User: The target is 6,7-dimethyl-8-ribityllumazine synthase from Caulobacterales: MVEDKIRLLIVEARRYSGLSDALLQGAAQAIDAQGAEYDVITVSEAMQIPAAIALAEEAGHRPVGVRYDGFVALGVIIRGETYHSEVMANETARGLNDLSFGKRLAIGYGVVNVDEEDQAWTRARASEGDRGGKAAQQCLEIVGLKRQLLGLGR

The starting binder is a nanobody: ELQLVESGGGLVQAGGSLTVSCAASGRALGIYKAGWSRQAPGKERELVAGISYSGRTKYADTVKGRFTISRDNAKNTLYLQMNSLKPEDTAMYYCAASRRTFGGLEEVYWGQGTQVTVSG

A model of the two together, with the target as the first chain:
């Protein structure tokens, strides 16, 4: 069994540690099931995720840098926790889209934006909504599409 | 943060069976690759069994067919079922969990170990 392993970077915002673990568990299972591998970076807030991806991508251009085939953004934003939750959600999504379009990065979107914690749990648990696993699967699909359409690697 | 505590070791006769457990706390065990290693007196620590995030297992050749690793994420616990034990299996058994950070660097967590002694 010889193949190039897909290597992903998960960037997670850990404002809610239990929910973050649930998202990460789902993503890890999905990536592992596809024979891919991943590394993890943790940031404090969802709005930091686009910048962290941008920095990791830039680091991969260095002579000894690690290049990732794609990225998975994981985070939870609960409206009742801050009065700025909508701004945080919108700017996080915008930053990720800017990277996807502008830099042709394969990015899976696993940022859960809800009004209440229970809504977050039903979306985060791998046995329920599995938003982390779905984000990882979406990332892998875009990696595949990118390789097919742009002729990058296999 | 992640803490691992082994239990279930003891004295057992050759040919017998024993299950050791590893209770995880602080973080969900399922976000880590997990495994068991052992160290006999005067020898280096060796990997015995591992389990991936999706449940794929691997075993040292010396224990294949006799040992079974499993994980119960709901109980946050890792298990090693040991059958057909031999005196050569006598060792301190350690639970380990790991995950990769940026650049492929590994974070590894170890428990304190549980002694398994096989007599006869």

Where does it sit on the target?

Model: The complexes are computer models, and every binding outcome is predicted from them rather than measured. Numbering runs sequentially along each chain, not by an antibody scheme.

The nanobody covers a helix and the neighbouring strand. In CDR1, Arg27, Ala28 and Ile31 meet the helix around target Asp21, Leu24 and Gln25. In CDR2, Ser52, Tyr53, Ser54 and Arg56 gather around target Asp32. CDR3 follows the strand: Arg100 forms salt bridges with target Glu37 and Asp39, and the backbones of Arg100 and Phe102 hydrogen-bond to that of target Val40.

User: What happens when binder Gly30 goes to Gln, in CDR1?

Model: The modelled interaction gets much weaker. Gly30 only grazes target Gln25, and with glutamine there the nanobody cannot be placed reliably. The loop may depend on glycine's small size or its freedom to adopt unusual backbone angles. The starting design remains the current lead.

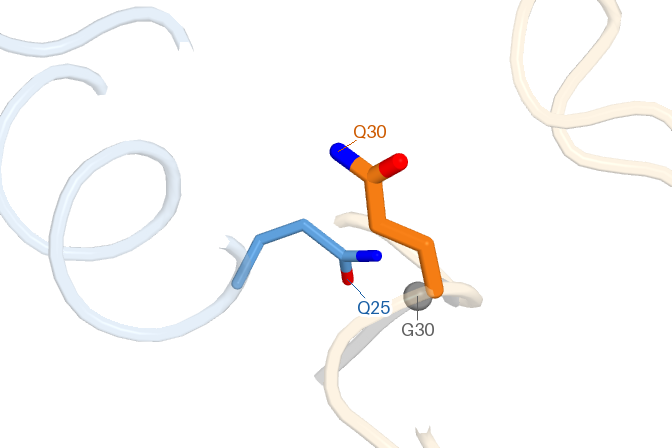
Gly30 to Gln near target Gln25, with the variant overlaid on the earlier design's pose, the old residue gray, the new one orange and the target blue. In every panel, a dashed line is a polar contact in that particular model; the text goes by what most predictions agree on, which may be fewer bonds.

User: And Gly30 to Tyr?

Model: This also greatly weakens the predicted interaction. The light touch on target Gln25 gives way to an uncertain arrangement, so no new contacts can be trusted. A bulky ring is plausibly hard to fit where there was no side chain.

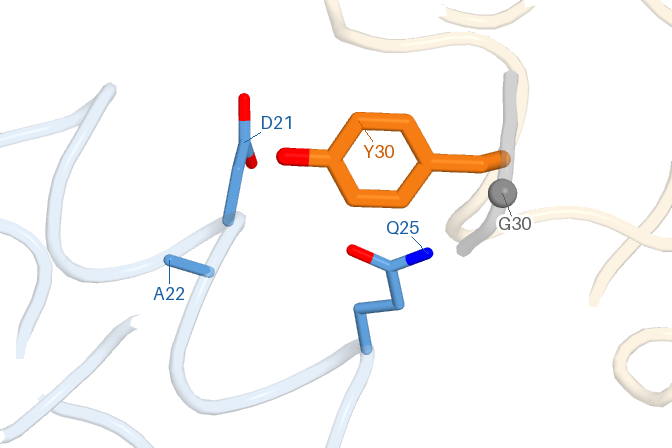
Gly30 to Tyr, with target Asp21, Ala22 and Gln25.

User: What about Arg27 to Val, in the same loop?

Model: The modelled interaction is far weaker. Arg27 forms a salt bridge with target Asp21, although it also lies near the like-charged target Arg14. Valine cannot make that bridge, and the variant has no dependable placement, suggesting that the attraction outweighs the repulsion.

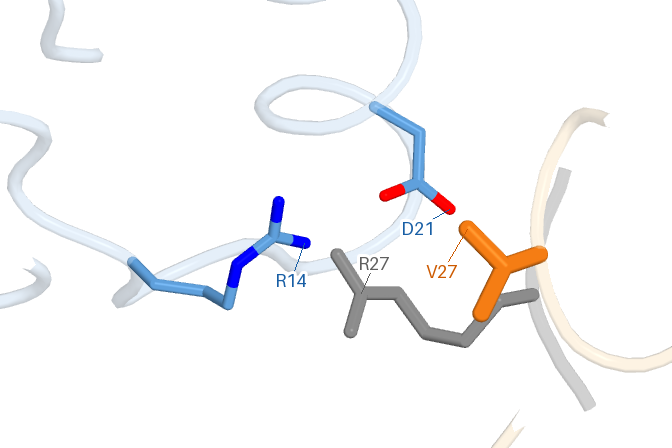
Arg27 to Val, with target Arg14 and Asp21.

User: How does Ala28 to Leu fare?

Model: Predicted binding weakens sharply. Ala28 rests against target Asp21 and hydrogen-bonds to it through its backbone. With leucine, the binding geometry is unresolved. A larger side chain may keep the backbone from approaching so closely.

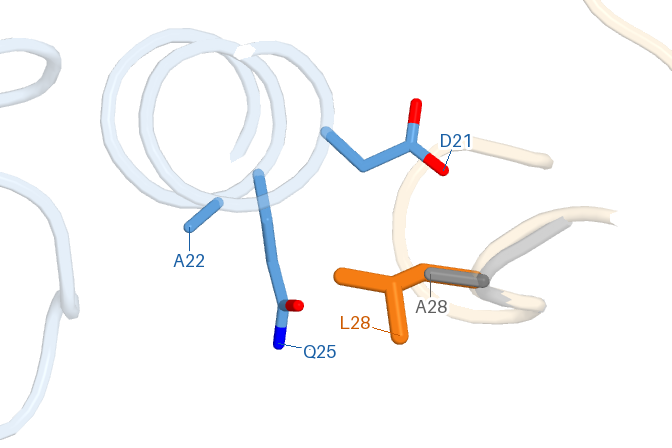
Ala28 to Leu beside target Asp21, Ala22 and Gln25.

User: In CDR2, what does Ser54 to Lys do?

Model: It makes the modelled interaction much weaker. Ser54 sits against target Asp32, hydrogen-bonding through both its hydroxyl and its backbone. Lysine offers a complementary charge, but no convincing complex emerges. Its long chain probably cannot reproduce that compact geometry.

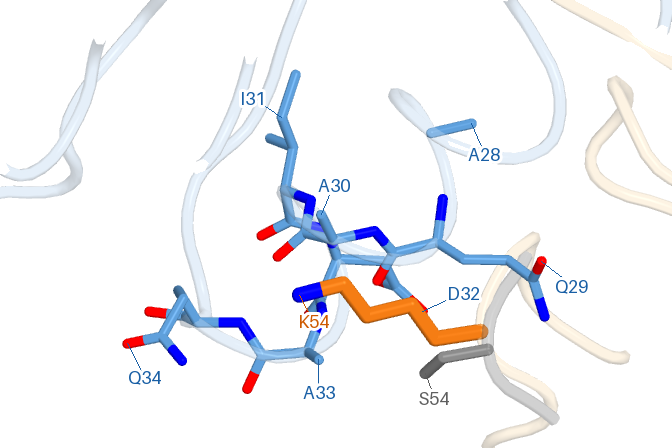
Ser54 to Lys, overlaid on the earlier design's pose, with target residues Ala28 through Gln34.

User: And Ser54 to Asn?

Model: Again the computed interaction is far weaker. Asparagine can donate hydrogen bonds, but the model is too uncertain to show any replacing serine's bonds to target Asp32. Being polar and fairly small does not appear to be enough.

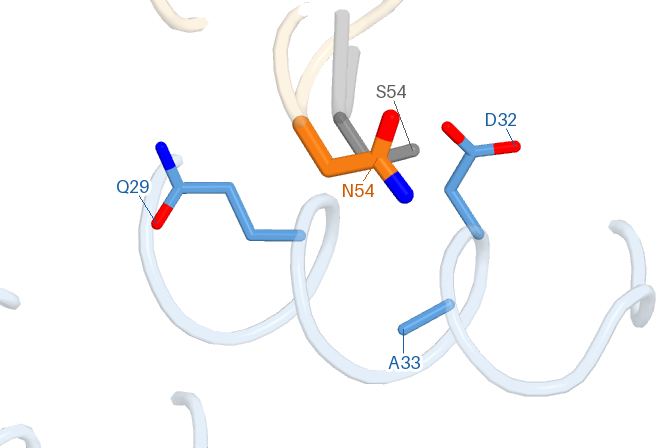
Ser54 to Asn, with target Gln29, Asp32 and Ala33.

User: The next step is Gly104 to Gln, in CDR3. What follows?

Model: The modelled interaction gets weaker. The backbone of Gly104 hydrogen-bonds to target Asp39. Glutamine loses that bond and leans on target Arg7 and Val66 instead, apparently a poor exchange.

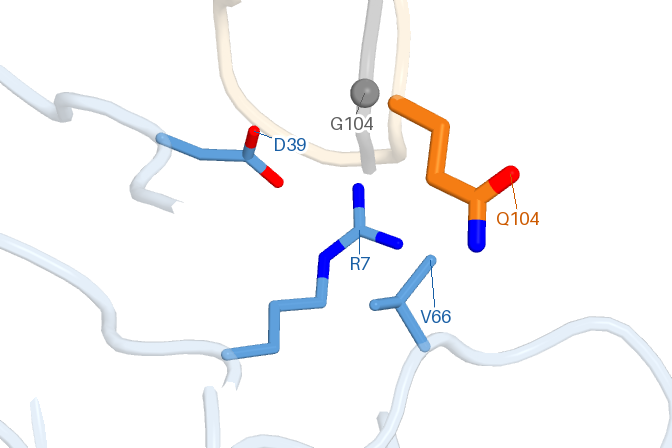
Gly104 to Gln among target Arg7, Asp39 and Val66.

User: Back in CDR1, what about Gly30 to Ser?

Model: Predicted binding is weaker, though less drastically than with glutamine or tyrosine. Where glycine only brushes target Gln25, serine lies against it and adds a hydrogen bond. Those contacts do not explain the decline, which may come from a cost to the loop's shape.

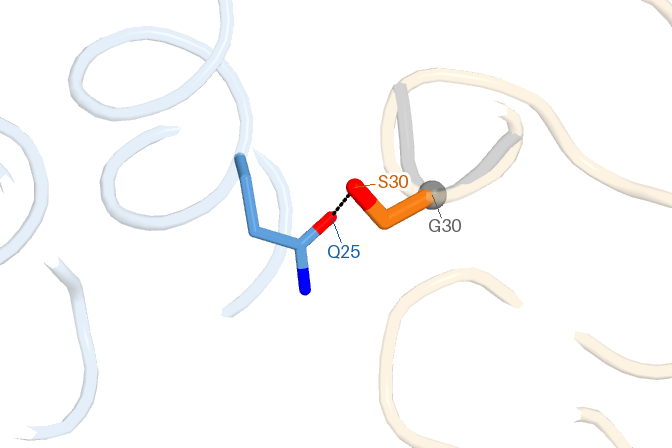
Gly30 to Ser next to target Gln25.

User: What comes of Phe102 to Trp, in CDR3?

Model: The interaction weakens in the model. Phe102 nestles into a hydrophobic patch formed by target Leu9, Ile41, Ala56 and Tyr68. Tryptophan keeps the backbone bond to target Val40 and most of the packing, but loses Ala56. The larger ring seems to match the patch less well.

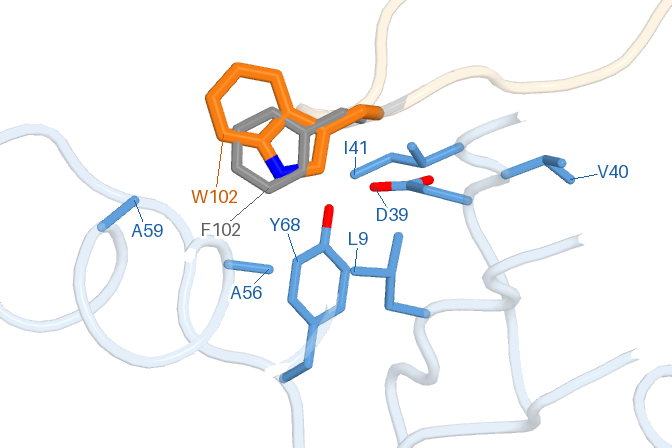
Phe102 to Trp, with target Leu9, Val40, Ile41, Ala56 and Tyr68.

User: And its neighbour, Thr101 to Glu?

Model: The modelled interaction stays about the same. Glutamate, like threonine, only skims target Asp39 and Val40. Binder Gly103 loses its backbone hydrogen bond to target Asp39, at no evident cost. The replacement is not kept.

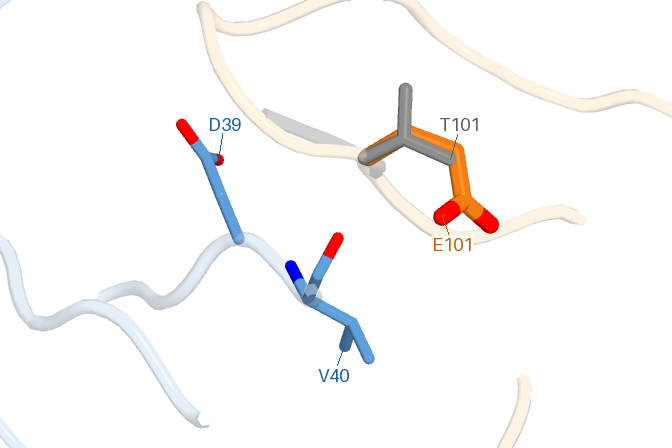
Thr101 to Glu beside target Asp39 and Val40.

User: What does Gly103 to Trp give?

Model: A much weaker predicted interaction. The backbone of Gly103 hydrogen-bonds to target Asp39 and Tyr68, whereas the tryptophan variant has no trustworthy docking arrangement. Its broad, rigid ring may crowd this part of the interface.

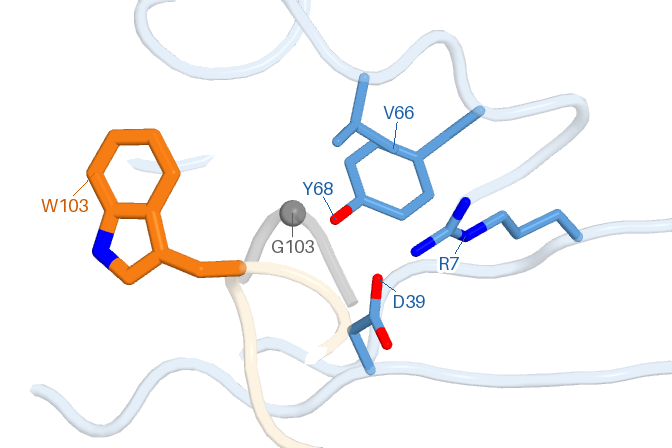
Gly103 to Trp, with target Arg7, Asp39, Val66 and Tyr68.

User: How about Gly30 to Thr?

Model: Modelled binding becomes far weaker. Glycine's marginal contact with target Gln25 is replaced by nothing the model can settle on. Threonine is only a methyl group larger than serine, so branching close to the backbone may add to the strain.

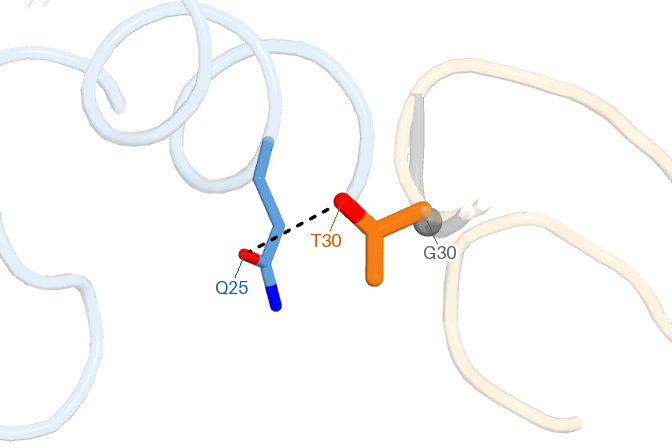
Gly30 to Thr near target Gln25.

User: What happens with Phe102 to Arg?

Model: The computed interaction gets weaker. Of the target's hydrophobic patch, arginine contacts only Ile41, and its backbone bond to target Val40 is gone. Binder Arg100 also loses its backbone bond to Val40 and its packing against target Asp39, while binder Gly103 loses its bond to Asp39. The phenyl ring appears to help hold the surrounding loop against the strand.

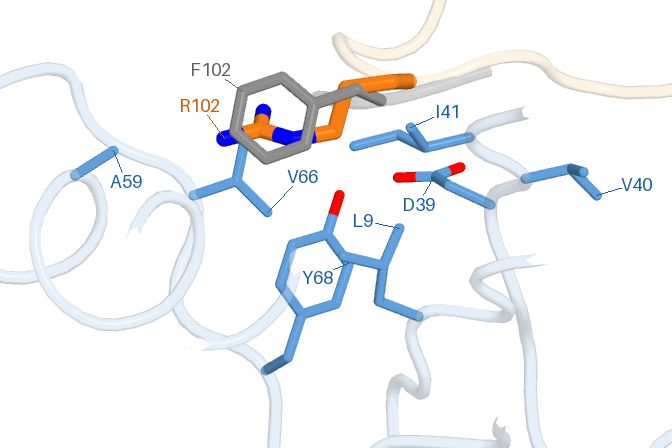
Phe102 to Arg, with target Leu9, Asp39, Val40, Ile41 and Tyr68.

User: And Thr101 to Arg?

Model: The modelled interaction gets stronger. Threonine hardly engages target Asp39 and Val40, but arginine hydrogen-bonds to the Val40 backbone and to target Thr42. Its reach and its hydrogen-bond donors probably both matter, since the glutamate side chain, which lacks such donors, brings no gain. The design with Arg101 becomes the current lead.

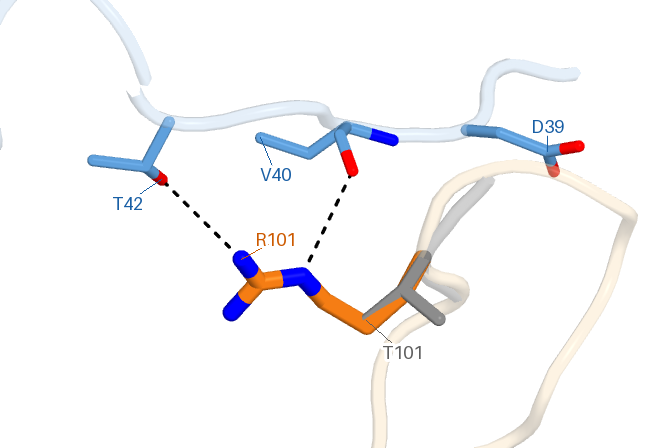
Thr101 to Arg alongside target Asp39, Val40 and Thr42.

User: On that lead, what does Ile31 to Thr do in CDR1?

Model: Predicted binding is essentially unchanged. In the current lead, Ile31 lies against target Asp21, Leu24 and Gln25, and its backbone hydrogen-bonds to target Tyr38. Threonine preserves all of this, so a smaller, more polar branched residue seems adequate. The lead keeps Ile31.

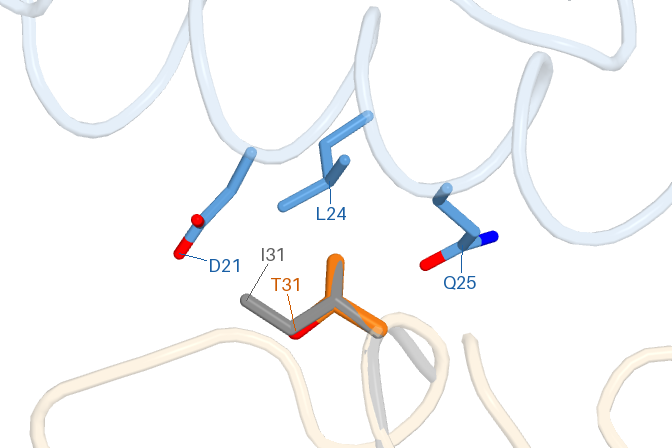
Ile31 to Thr, with target Asp21, Leu24 and Gln25.

User: What about Phe102 to Leu?

Model: The modelled interaction is much weaker than the current lead's. Leucine still meets target Leu9, Ile41 and Tyr68 and keeps the backbone bond to target Val40, but no longer reaches target Ala56. Over in CDR1, the backbone bonds from Ala28 to target Asp21 and from Ile31 to target Tyr38 disappear. Underfilling the patch may shift how the whole nanobody sits, and Phe102 stays.

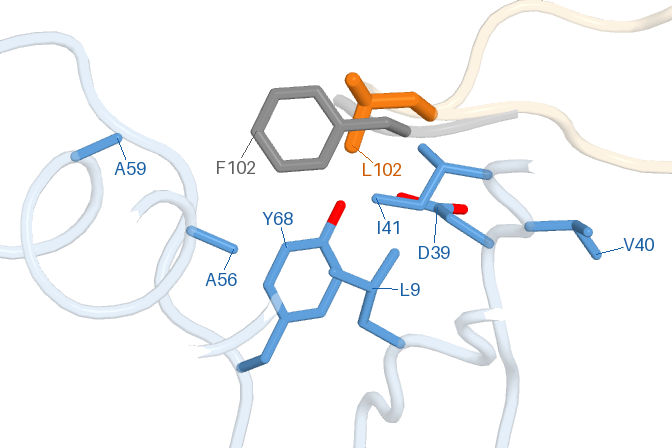
Phe102 to Leu, with target Leu9, Val40, Ile41, Ala56 and Tyr68.

User: How does Tyr53 to Val fare, in CDR2?

Model: It strengthens the predicted interaction. Tyrosine lies across target Ala28, Asp32 and Tyr38, while valine tucks against target Ala28 and Gln29. Binder Ser54 gains contact with target Ala33, although binder Ile31 loses its backbone bond to Tyr38. The compact side chain may let CDR2 settle more snugly on the helix. Val53 joins Arg101 in the current lead.

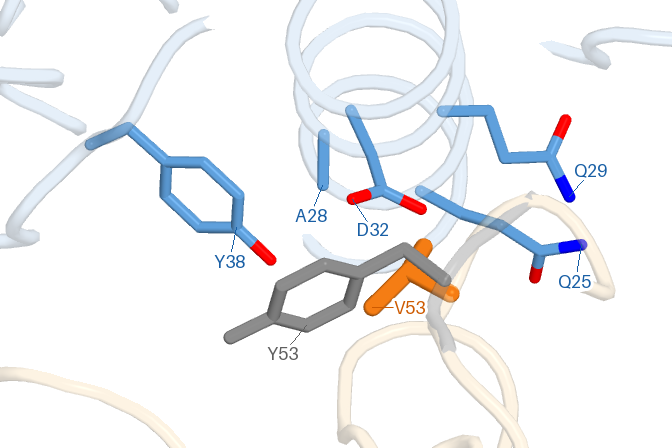
Tyr53 to Val, with target Ala28, Gln29, Asp32 and Tyr38.

User: And Gly103 to Glu, in CDR3?

Model: The modelled interaction grows stronger. Glutamate keeps glycine's backbone hydrogen bonds to target Asp39 and Tyr68, adds a salt bridge with target Arg62 and rests against target Val66. Unlike tryptophan, a slender, flexible side chain apparently fits here and can reach an opposite charge. Glu103 is carried forward.

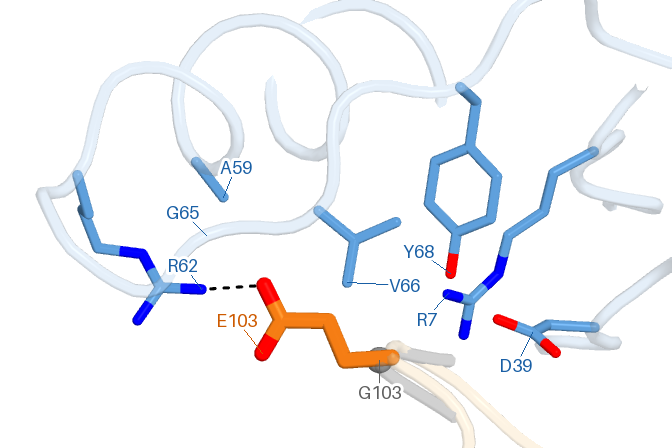
Gly103 to Glu, with target Asp39, Arg62, Val66 and Tyr68.

User: Which design comes out best overall?

Model: The one combining Tyr53 to Val, Thr101 to Arg and Gly103 to Glu. Its predicted interaction is far stronger than the starting design's, and its interface is modelled with confidence.

Its sequence is: ELQLVESGGGLVQAGGSLTVSCAASGRALGIYKAGWSRQAPGKERELVAGISVSGRTKYADTVKGRFTISRDNAKNTLYLQMNSLKPEDTAMYYCAASRRRFEGLEEVYWGQGTQVTVSG

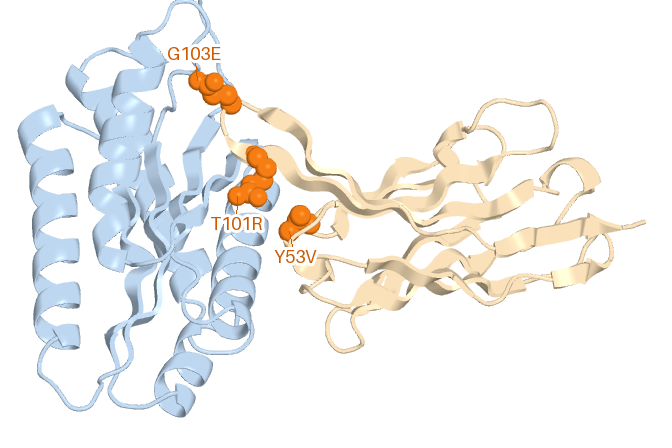
The whole final complex, with the target pale blue, the binder pale orange and the side chains that differ from the start as orange spheres.

User: What does this target want from a binder?

Model: Along the strand, the predictions favor a CDR3 that pairs its backbone with target Val40 and sets Phe102 into the patch of target Leu9, Ile41, Ala56 and Tyr68. Tryptophan, leucine and arginine all lose Ala56 and weaken modelled binding. Around that ring, they favor long, charged side chains with specific partners: Arg100 for target Glu37 and Asp39, Arg101 for the target's Val40 backbone and Thr42, and Glu103 for target Arg62. They disfavor tryptophan at binder position 103 and glutamine in place of Gly104.

Along the helix, the predictions mostly favor compact residues: Ala28 against target Asp21, Gly30 beside target Gln25, Val53 on target Ala28 and Gln29, and Ser54 bonded to target Asp32. Binder position 31 accepts isoleucine or threonine. Arg27 supplies a salt bridge to target Asp21 that appears worth keeping, while Ser52 and Arg56 engage target Asp32, though no step tests them. The models argue against added bulk at binder positions 28, 30 and 54, even when the new side chain offers a hydrogen bond or a complementary charge.